The target is small ribosomal subunit protein uS17 from an unclassified Candidatus Omnitrophota.

Target sequence: MAEHQRKQAIGIVVSNKMEKTAIVEVTRRVQHPVYQKVMTRRKKYVAHDEQKAAKIGDKVLMVESKPISKTKRWRIVQILSTAS

Starting nanobody, with residues numbered sequentially along the chain: QVQLQESGGGLVQAGGSLRLSCAASGTTYPVWLWGWYRQAPGKEREFVATILENGFTVYADSVKGRFTISRDNAKNTVYLQMNSLKPEDTAVYYCAVILSSYNYRPYWGQGTQVTVSS

This is the structural model for those sequences.
Amino acid sequence: MAEHQRKQAIGIVVSNKMEKTAIVEVTRRVQHPVYQKVMTRRKKYVAHDEQKAAKIGDKVLMVESKPISKTKRWRIVQILSTAS
Amino acid sequence: QVQLQESGGGLVQAGGSLRLSCAASGTTYPVWLWGWYRQAPGKEREFVATILENGFTVYADSVKGRFTISRDNAKNTVYLQMNSLKPEDTAVYYCAVILSSYNYRPYWGQGTQVTVSS
């Protein structure tokens, strides 16, 4: 079923200015294959926040979903911690 | 409609273990997302653990390594195995579900009390 292919990501909310929309930054740490140094990679995702629960600085779980709009293919489903 | 029944709470000494259960009824199987939250007196409800239908799990940093979430789809039940319990784990524990990946409406249980004495 299509649900079995849905991806998950965890990130930090960096913007919530738009109605029911948050920008979530996902940070990954990767080891450089040659020098074995840890490198950081960051990517921003546009996520739907139906509950209007996410605030800047919150750590959130988001899941890939059917497109809500051209740019919203992710939904926030849980707040994992708050910034305070 | 959807009914959630938590069980397994109680009083336990620090260092002890408890296993919480939450069974869902009146719903289409399987449940897409299970979550556990907790709320101590005077504090806001906080995230504890989640498990999705594909087996993906997330734990709060404060419980990682001590708590394990698992599920039994045949019984439409989620479990939270809590080991090495601390007085700081004292709270009402709530299960929550999201039934469908097409509708992200959460449903909440009534909660079960866990008390950890020193």

All structures and binding changes here are a computational model's assessment of predicted interfaces, not measurements.

## Step 1: T50H, E53Q and F56I

All three edits fall in the binder's CDR2. T50 hydrogen-bonds to and rests against target Q78, F56 lies against target Q8, and E53 only grazes target H4. Predicted affinity is far lower, and the starting design remains the current lead. The model cannot place the variant reliably, so no single edit can be blamed.

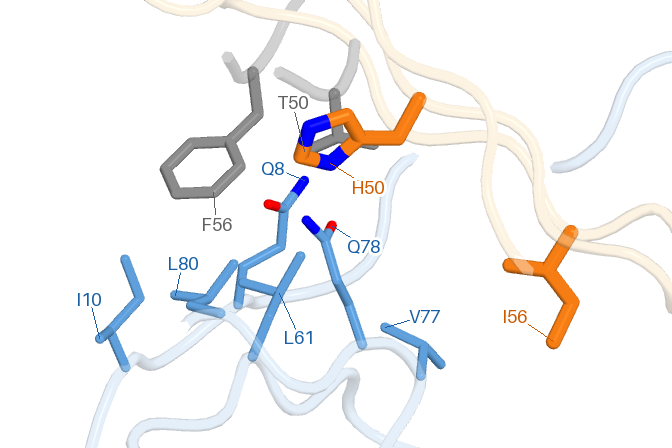
T50H and F56I near target Q8 and Q78, with old side chains in gray, new ones in orange and target residues in blue. Only one of the repeated predictions is pictured each time, with dashes for its possible hydrogen bonds; some don't hold up in repeat predictions, and the text doesn't count them.

## Step 2: N54Q, S101R and Y104K

In the binder's CDR3, S101 touches target R6, and Y104 covers target V63, R75 and V77. N54, in CDR2, brushes target R6 and Q8. Computed binding goes down sharply, and the edits are dropped. The pose is uncertain, but placing positive charges beside target arginines while removing an aromatic ring is a plausible cause.

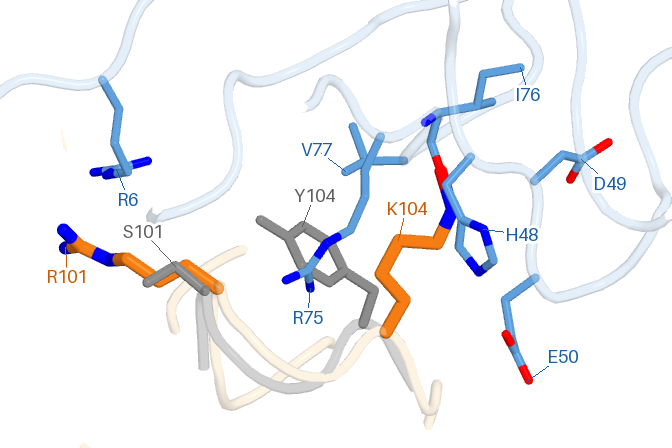
Y104K and S101R near target R6, R75 and V77.

## Step 3: L33V, T50R and V58P

Binder L33, in CDR1, sits against target V77 and Q78, T50 bonds to that same glutamine, and V58 meets target I10 and L80. The variant ranks lower and is set aside. No dependable pose emerges. Arginine may crowd Q78, or proline may distort the binder's strand.

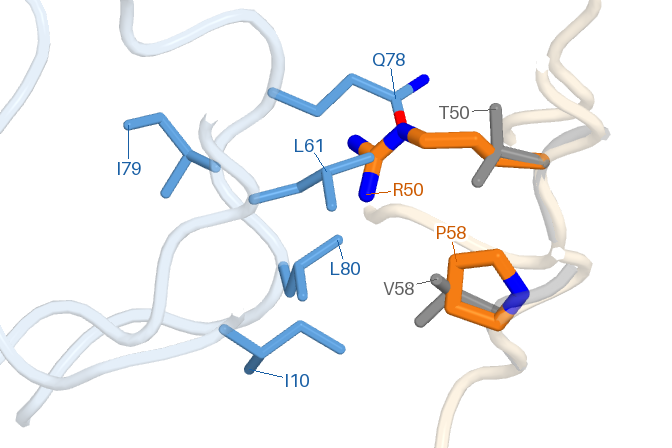
T50R and V58P near target I10, Q78 and L80, with the variant overlaid on the earlier design's pose.

## Step 4: L52F, I98L and Y104F

These edits are chemically conservative. Binder L52 touches target Q8, I98 touches target V77, and Y104 spans target V63, R75 and V77. By the model, the variant is less likely to bind, so the current lead stays. Its placement is unclear, leaving open whether altered shape or the missing tyrosine hydroxyl matters.

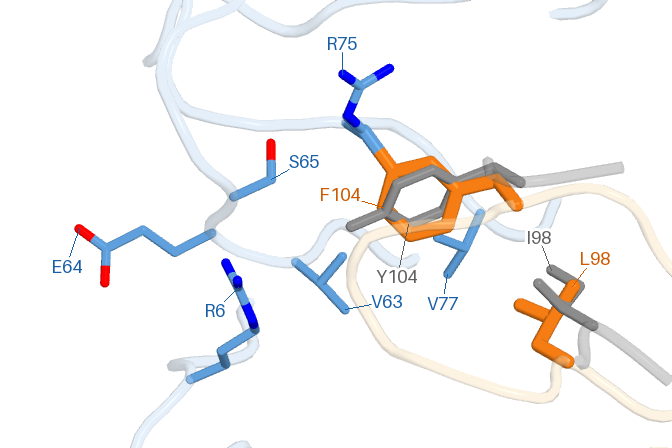
Y104F and I98L near target V63, R75 and V77.

## Step 5: L33Y

This edit puts a larger, aromatic side chain where the binder's leucine meets target V77 and Q78. The modelled interface deteriorates, and the edit is not kept. There is no reliable pose to inspect, though the ring may fit poorly among its present neighbours.

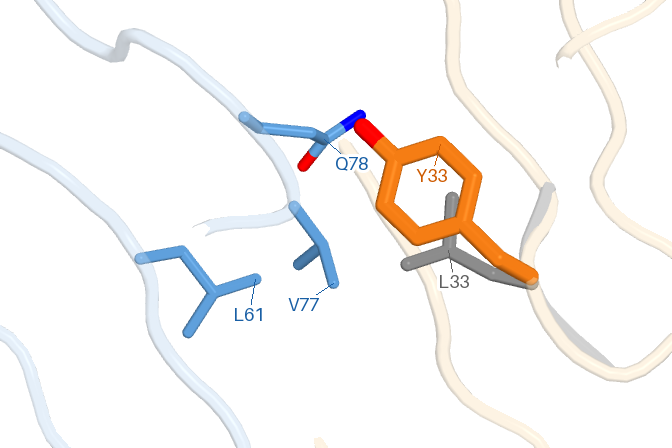
L33Y near target L61, V77 and Q78, with the variant overlaid on the earlier design's pose.

## Step 6: L52I

Binder L52, which lies against target Q8, becomes its isomer. Predicted affinity is essentially unchanged, and the current lead stands. Isoleucine still touches Q8, while binder F56 gains target I10 and binder L33 loses target V77. Either aliphatic shape seems acceptable here.

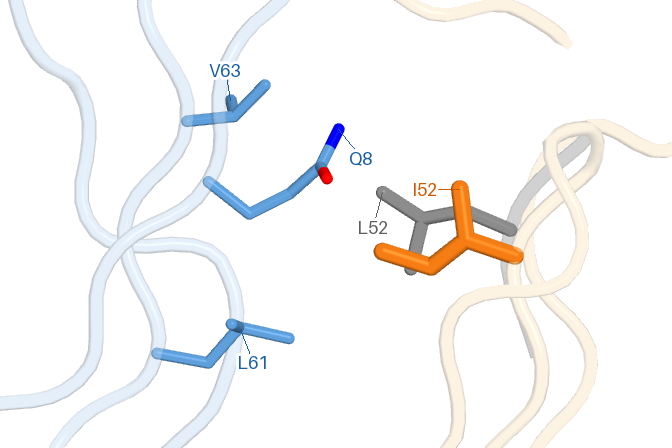
L52I near target Q8, L61 and V63.

## Step 7: F56N

A small polar amide replaces the binder ring that rests on target Q8. Computed binding goes down, so phenylalanine stays. The model finds no convincing pose. Asparagine probably offers too little nonpolar surface for a site bordered by target I10 and L61.

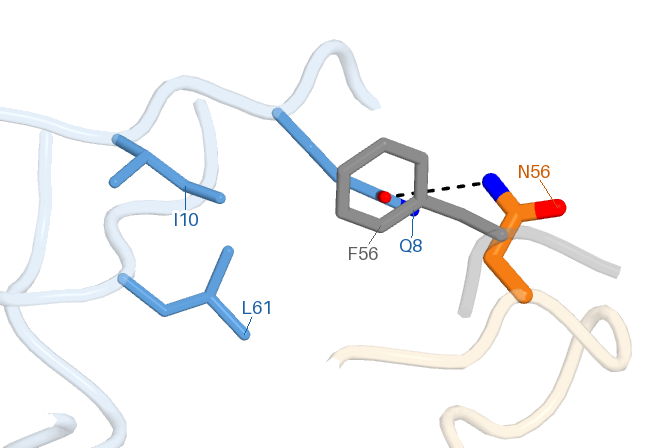
F56N near target Q8, I10 and L61.

## Step 8: T50F

The binder threonine that hydrogen-bonds to target Q78 is now changed on its own. The variant ranks lower and is discarded. Its pose is unresolved, but phenylalanine cannot make that bond and needs more room. Excess bulk would also fit the earlier variants carrying histidine or arginine here.

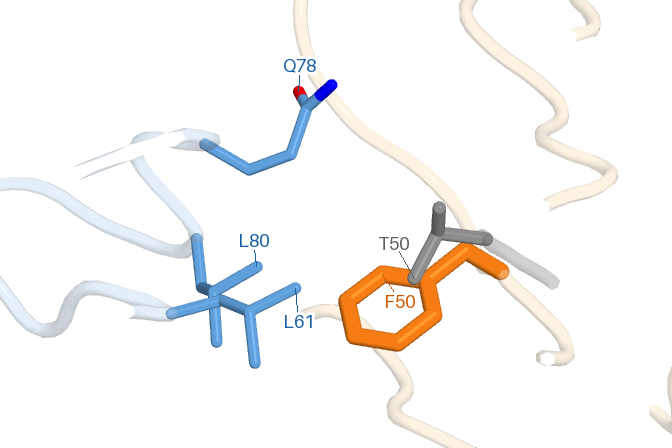
T50F near target L61, Q78 and L80.

## Step 9: I98P

Binder I98, near the start of CDR3, contacts target V77. With proline there, the modelled interface improves, and this design becomes the current lead.

The proline itself makes no lasting target contact, and the pose shifts. Hydrogen bonds appear from the binder's S101 backbone to target R75, from N103 to target Q51, and from Y104 to target D49. Binder W32 and Y104 leave target V63, and Y104 also leaves target R75. Proline restricts the backbone, so it may help by steering CDR3 toward the target loop carrying D49 and Q51.

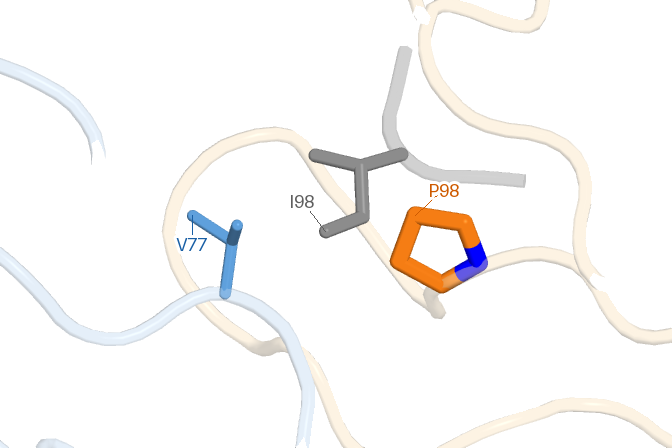
I98P near target V77.

## Step 10: L33F, E53Q and N103S

In the current lead, binder L33 touches target V77, E53 forms a salt bridge with target R6, and N103 hydrogen-bonds to target Q51. Predicted affinity is much lower, and none of the edits is retained. F33 meets target Q78 instead of V77, while the new glutamine and serine hold no persistent contacts. The lost polar links and the lost V77 contact could all contribute.

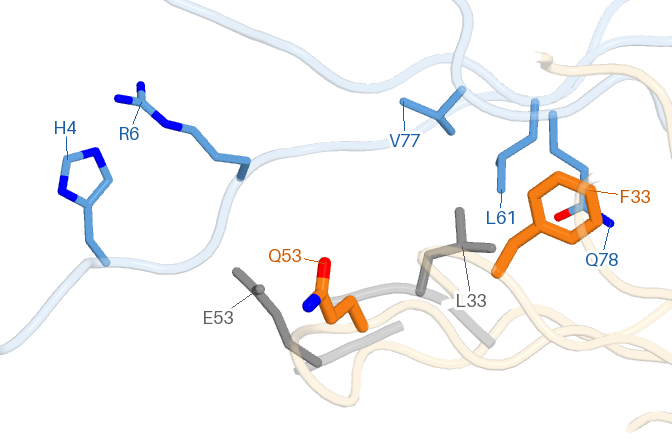
L33F and E53Q near target R6, V77 and Q78.

## Step 11: L33Y

Tyrosine is tried again, now with P98 present and binder L33 resting on target V77. The variant is less likely to bind, by the model, and leucine stays.

Y33 lies against target Q78 instead. Binder Y37 and Y102 gain hydrogen bonds to target I79 and Q51, respectively, but the bonds from S101 to target R75 and N103 to target Q51 disappear, as does F47's contact with target Q78. The ring may be unable to reach V77 in this setting.

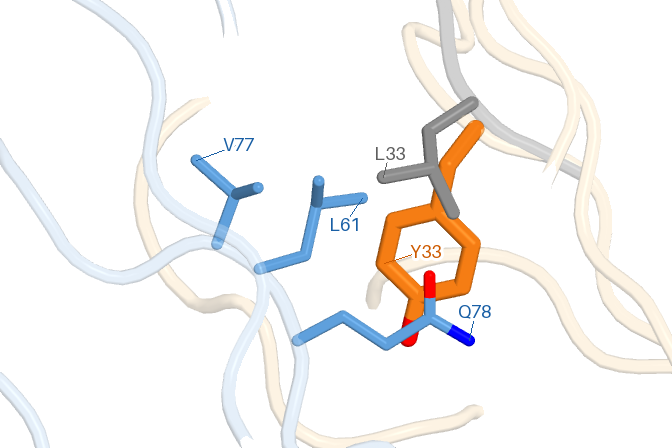
L33Y near target L61, V77 and Q78.

## Step 12: F56E, V58A and R105E

Binder F56 touches target Q8, V58 touches target I10 and L61, and R105 skims target Q51. The modelled interface deteriorates badly, leaving the current lead in place. No pose is trustworthy, though stripping nonpolar surface from CDR2 is a likely contributor, consistent with F56N.

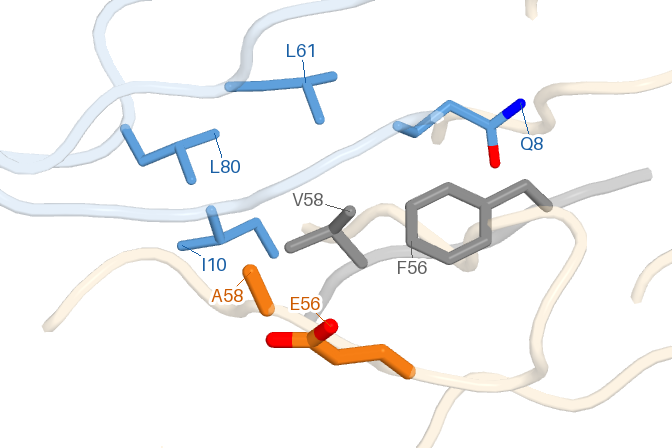
V58A and F56E near target Q8, I10 and L61.

## Step 13: W32L

This edit shrinks the binder's CDR1 tryptophan, which sits against target V77. Computed binding goes up, and W32L joins I98P in the current lead. Leucine keeps the V77 contact. The binder's Y102 backbone gains a hydrogen bond to target Q51, N103 settles against Q51, and Y104 against target D49. The smaller side chain may let CDR3 approach that loop more closely.

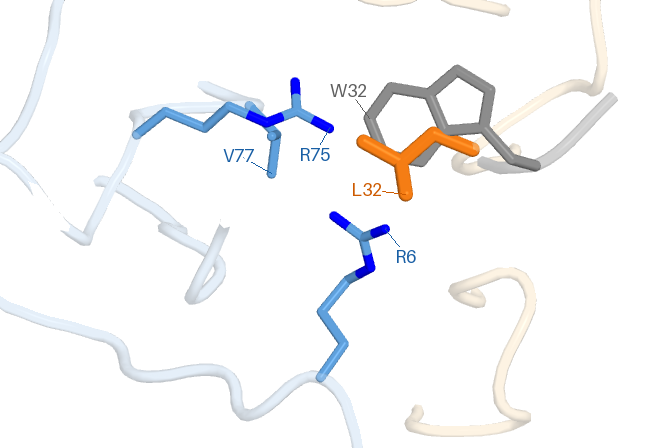
W32L near target R6, R75 and V77.

## Step 14: L33Y, W34M and E53D

Binder L33 now touches both target V77 and Q78, W34 has no regular target contact, and E53 pairs with target R6. The variant ranks higher, and all three edits enter the current lead.

Y33 covers both V77 and Q78. Binder Y37 bonds to the backbone of target I79, F56 reaches target L61, and Y104 reaches target Q78. M34 stays clear of the target and D53 only grazes R6, while binder N54, S101 and N103 lose hydrogen bonds. Tyrosine lowered predicted affinity twice before, so the smaller residues at binder positions 32 and 34 may make room for it, although no edit here can take sole credit.

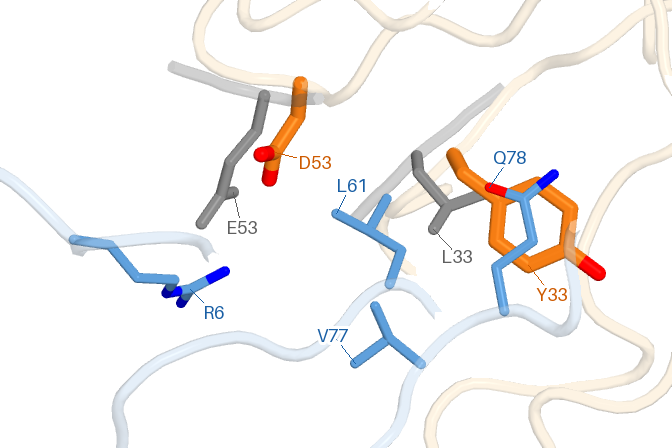
L33Y and E53D near target R6, V77 and Q78.

## Step 15: Y33I

Isoleucine replaces the binder tyrosine lying across target V77 and Q78. Predicted affinity is lower, so tyrosine stays. I33 reaches only V77, binder L52 and F56 lose target L61, and Y104 loses target Q78. In this background, the ring appears to support the packing around it.

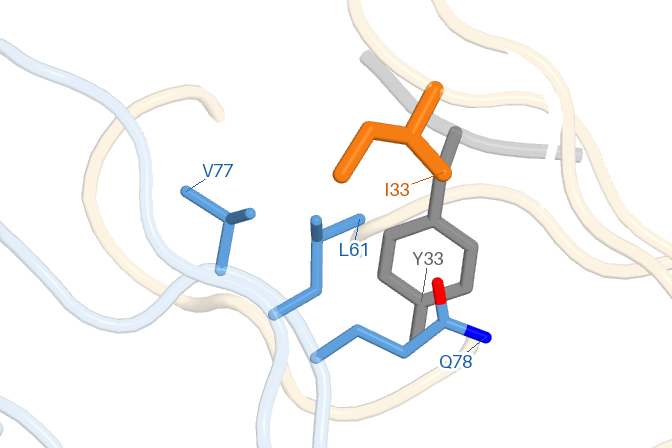
Y33I near target L61, V77 and Q78.

## Step 16: T50H, N103A and R105S

Binder T50 bonds to target Q78. N103 and R105 both lie against target Q51, with R105 also bonding to its backbone. Computed binding goes down steeply, and the edits are rejected. The model cannot settle on a pose, plausibly because the edits disturb the hold on both glutamines at once.

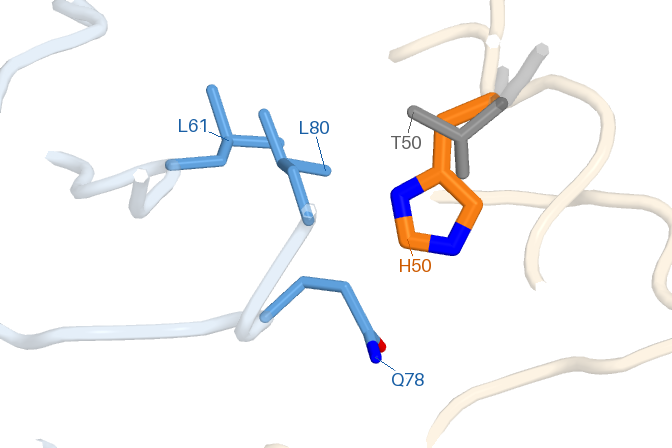
T50H near target L61, Q78 and L80.

## What the predictions favor

The best design comes from step 14 and carries W32L, L33Y, W34M, E53D and I98P. It ranks far higher than the start, with moderate confidence in its predicted interface.

Final sequence: QVQLQESGGGLVQAGGSLRLSCAASGTTYPVLYMGWYRQAPGKEREFVATILDNGFTVYADSVKGRFTISRDNAKNTVYLQMNSLKPEDTAVYYCAVPLSSYNYRPYWGQGTQVTVSS

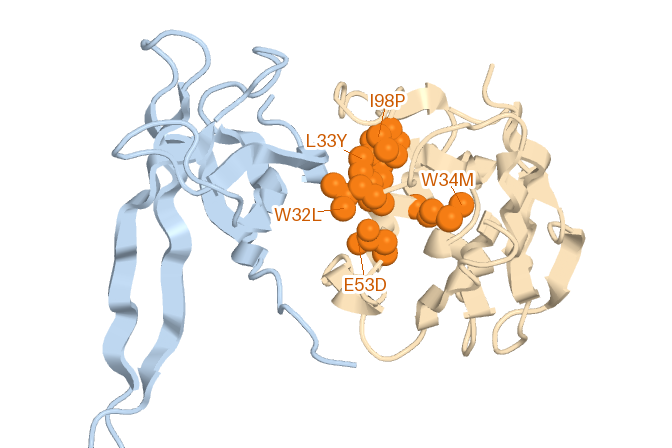
The whole final complex, with the target in pale blue, the binder in pale orange and side chains that differ from the start as orange spheres.

The modelled interface centres on the target strand running through V77, Q78, I79 and L80. The predictions favor nonpolar cover for V77, from binder L32 and Y33, and hydrogen-bonding partners for Q78, from binder T50 and Y37. Binder Y37 also bonds to the target's I79 backbone, and F47 covers target L80. Tyrosine at position 33 is favored only in the later background, with L32, M34 and D53.

On one side, target Q8, I10 and L61 suit hydrophobic binder residues: leucine or isoleucine at 52, phenylalanine at 56 and valine at 58. On the other, the target loop at D49 and Q51 suits polar contacts from binder Y102, N103, Y104 and R105, apparently helped by P98. Binder Y104 links the loop and central strand, bonding to target D49 while lying along I76 to I79.

The predictions argue against bulky residues at binder position 50, polar ones at 56, and a large ring at 33 while W32 and W34 remain. Adding positive charge near target R6 and R75, or shortening the side chains around target Q51, also looks unfavorable, though that evidence comes only from combined edits.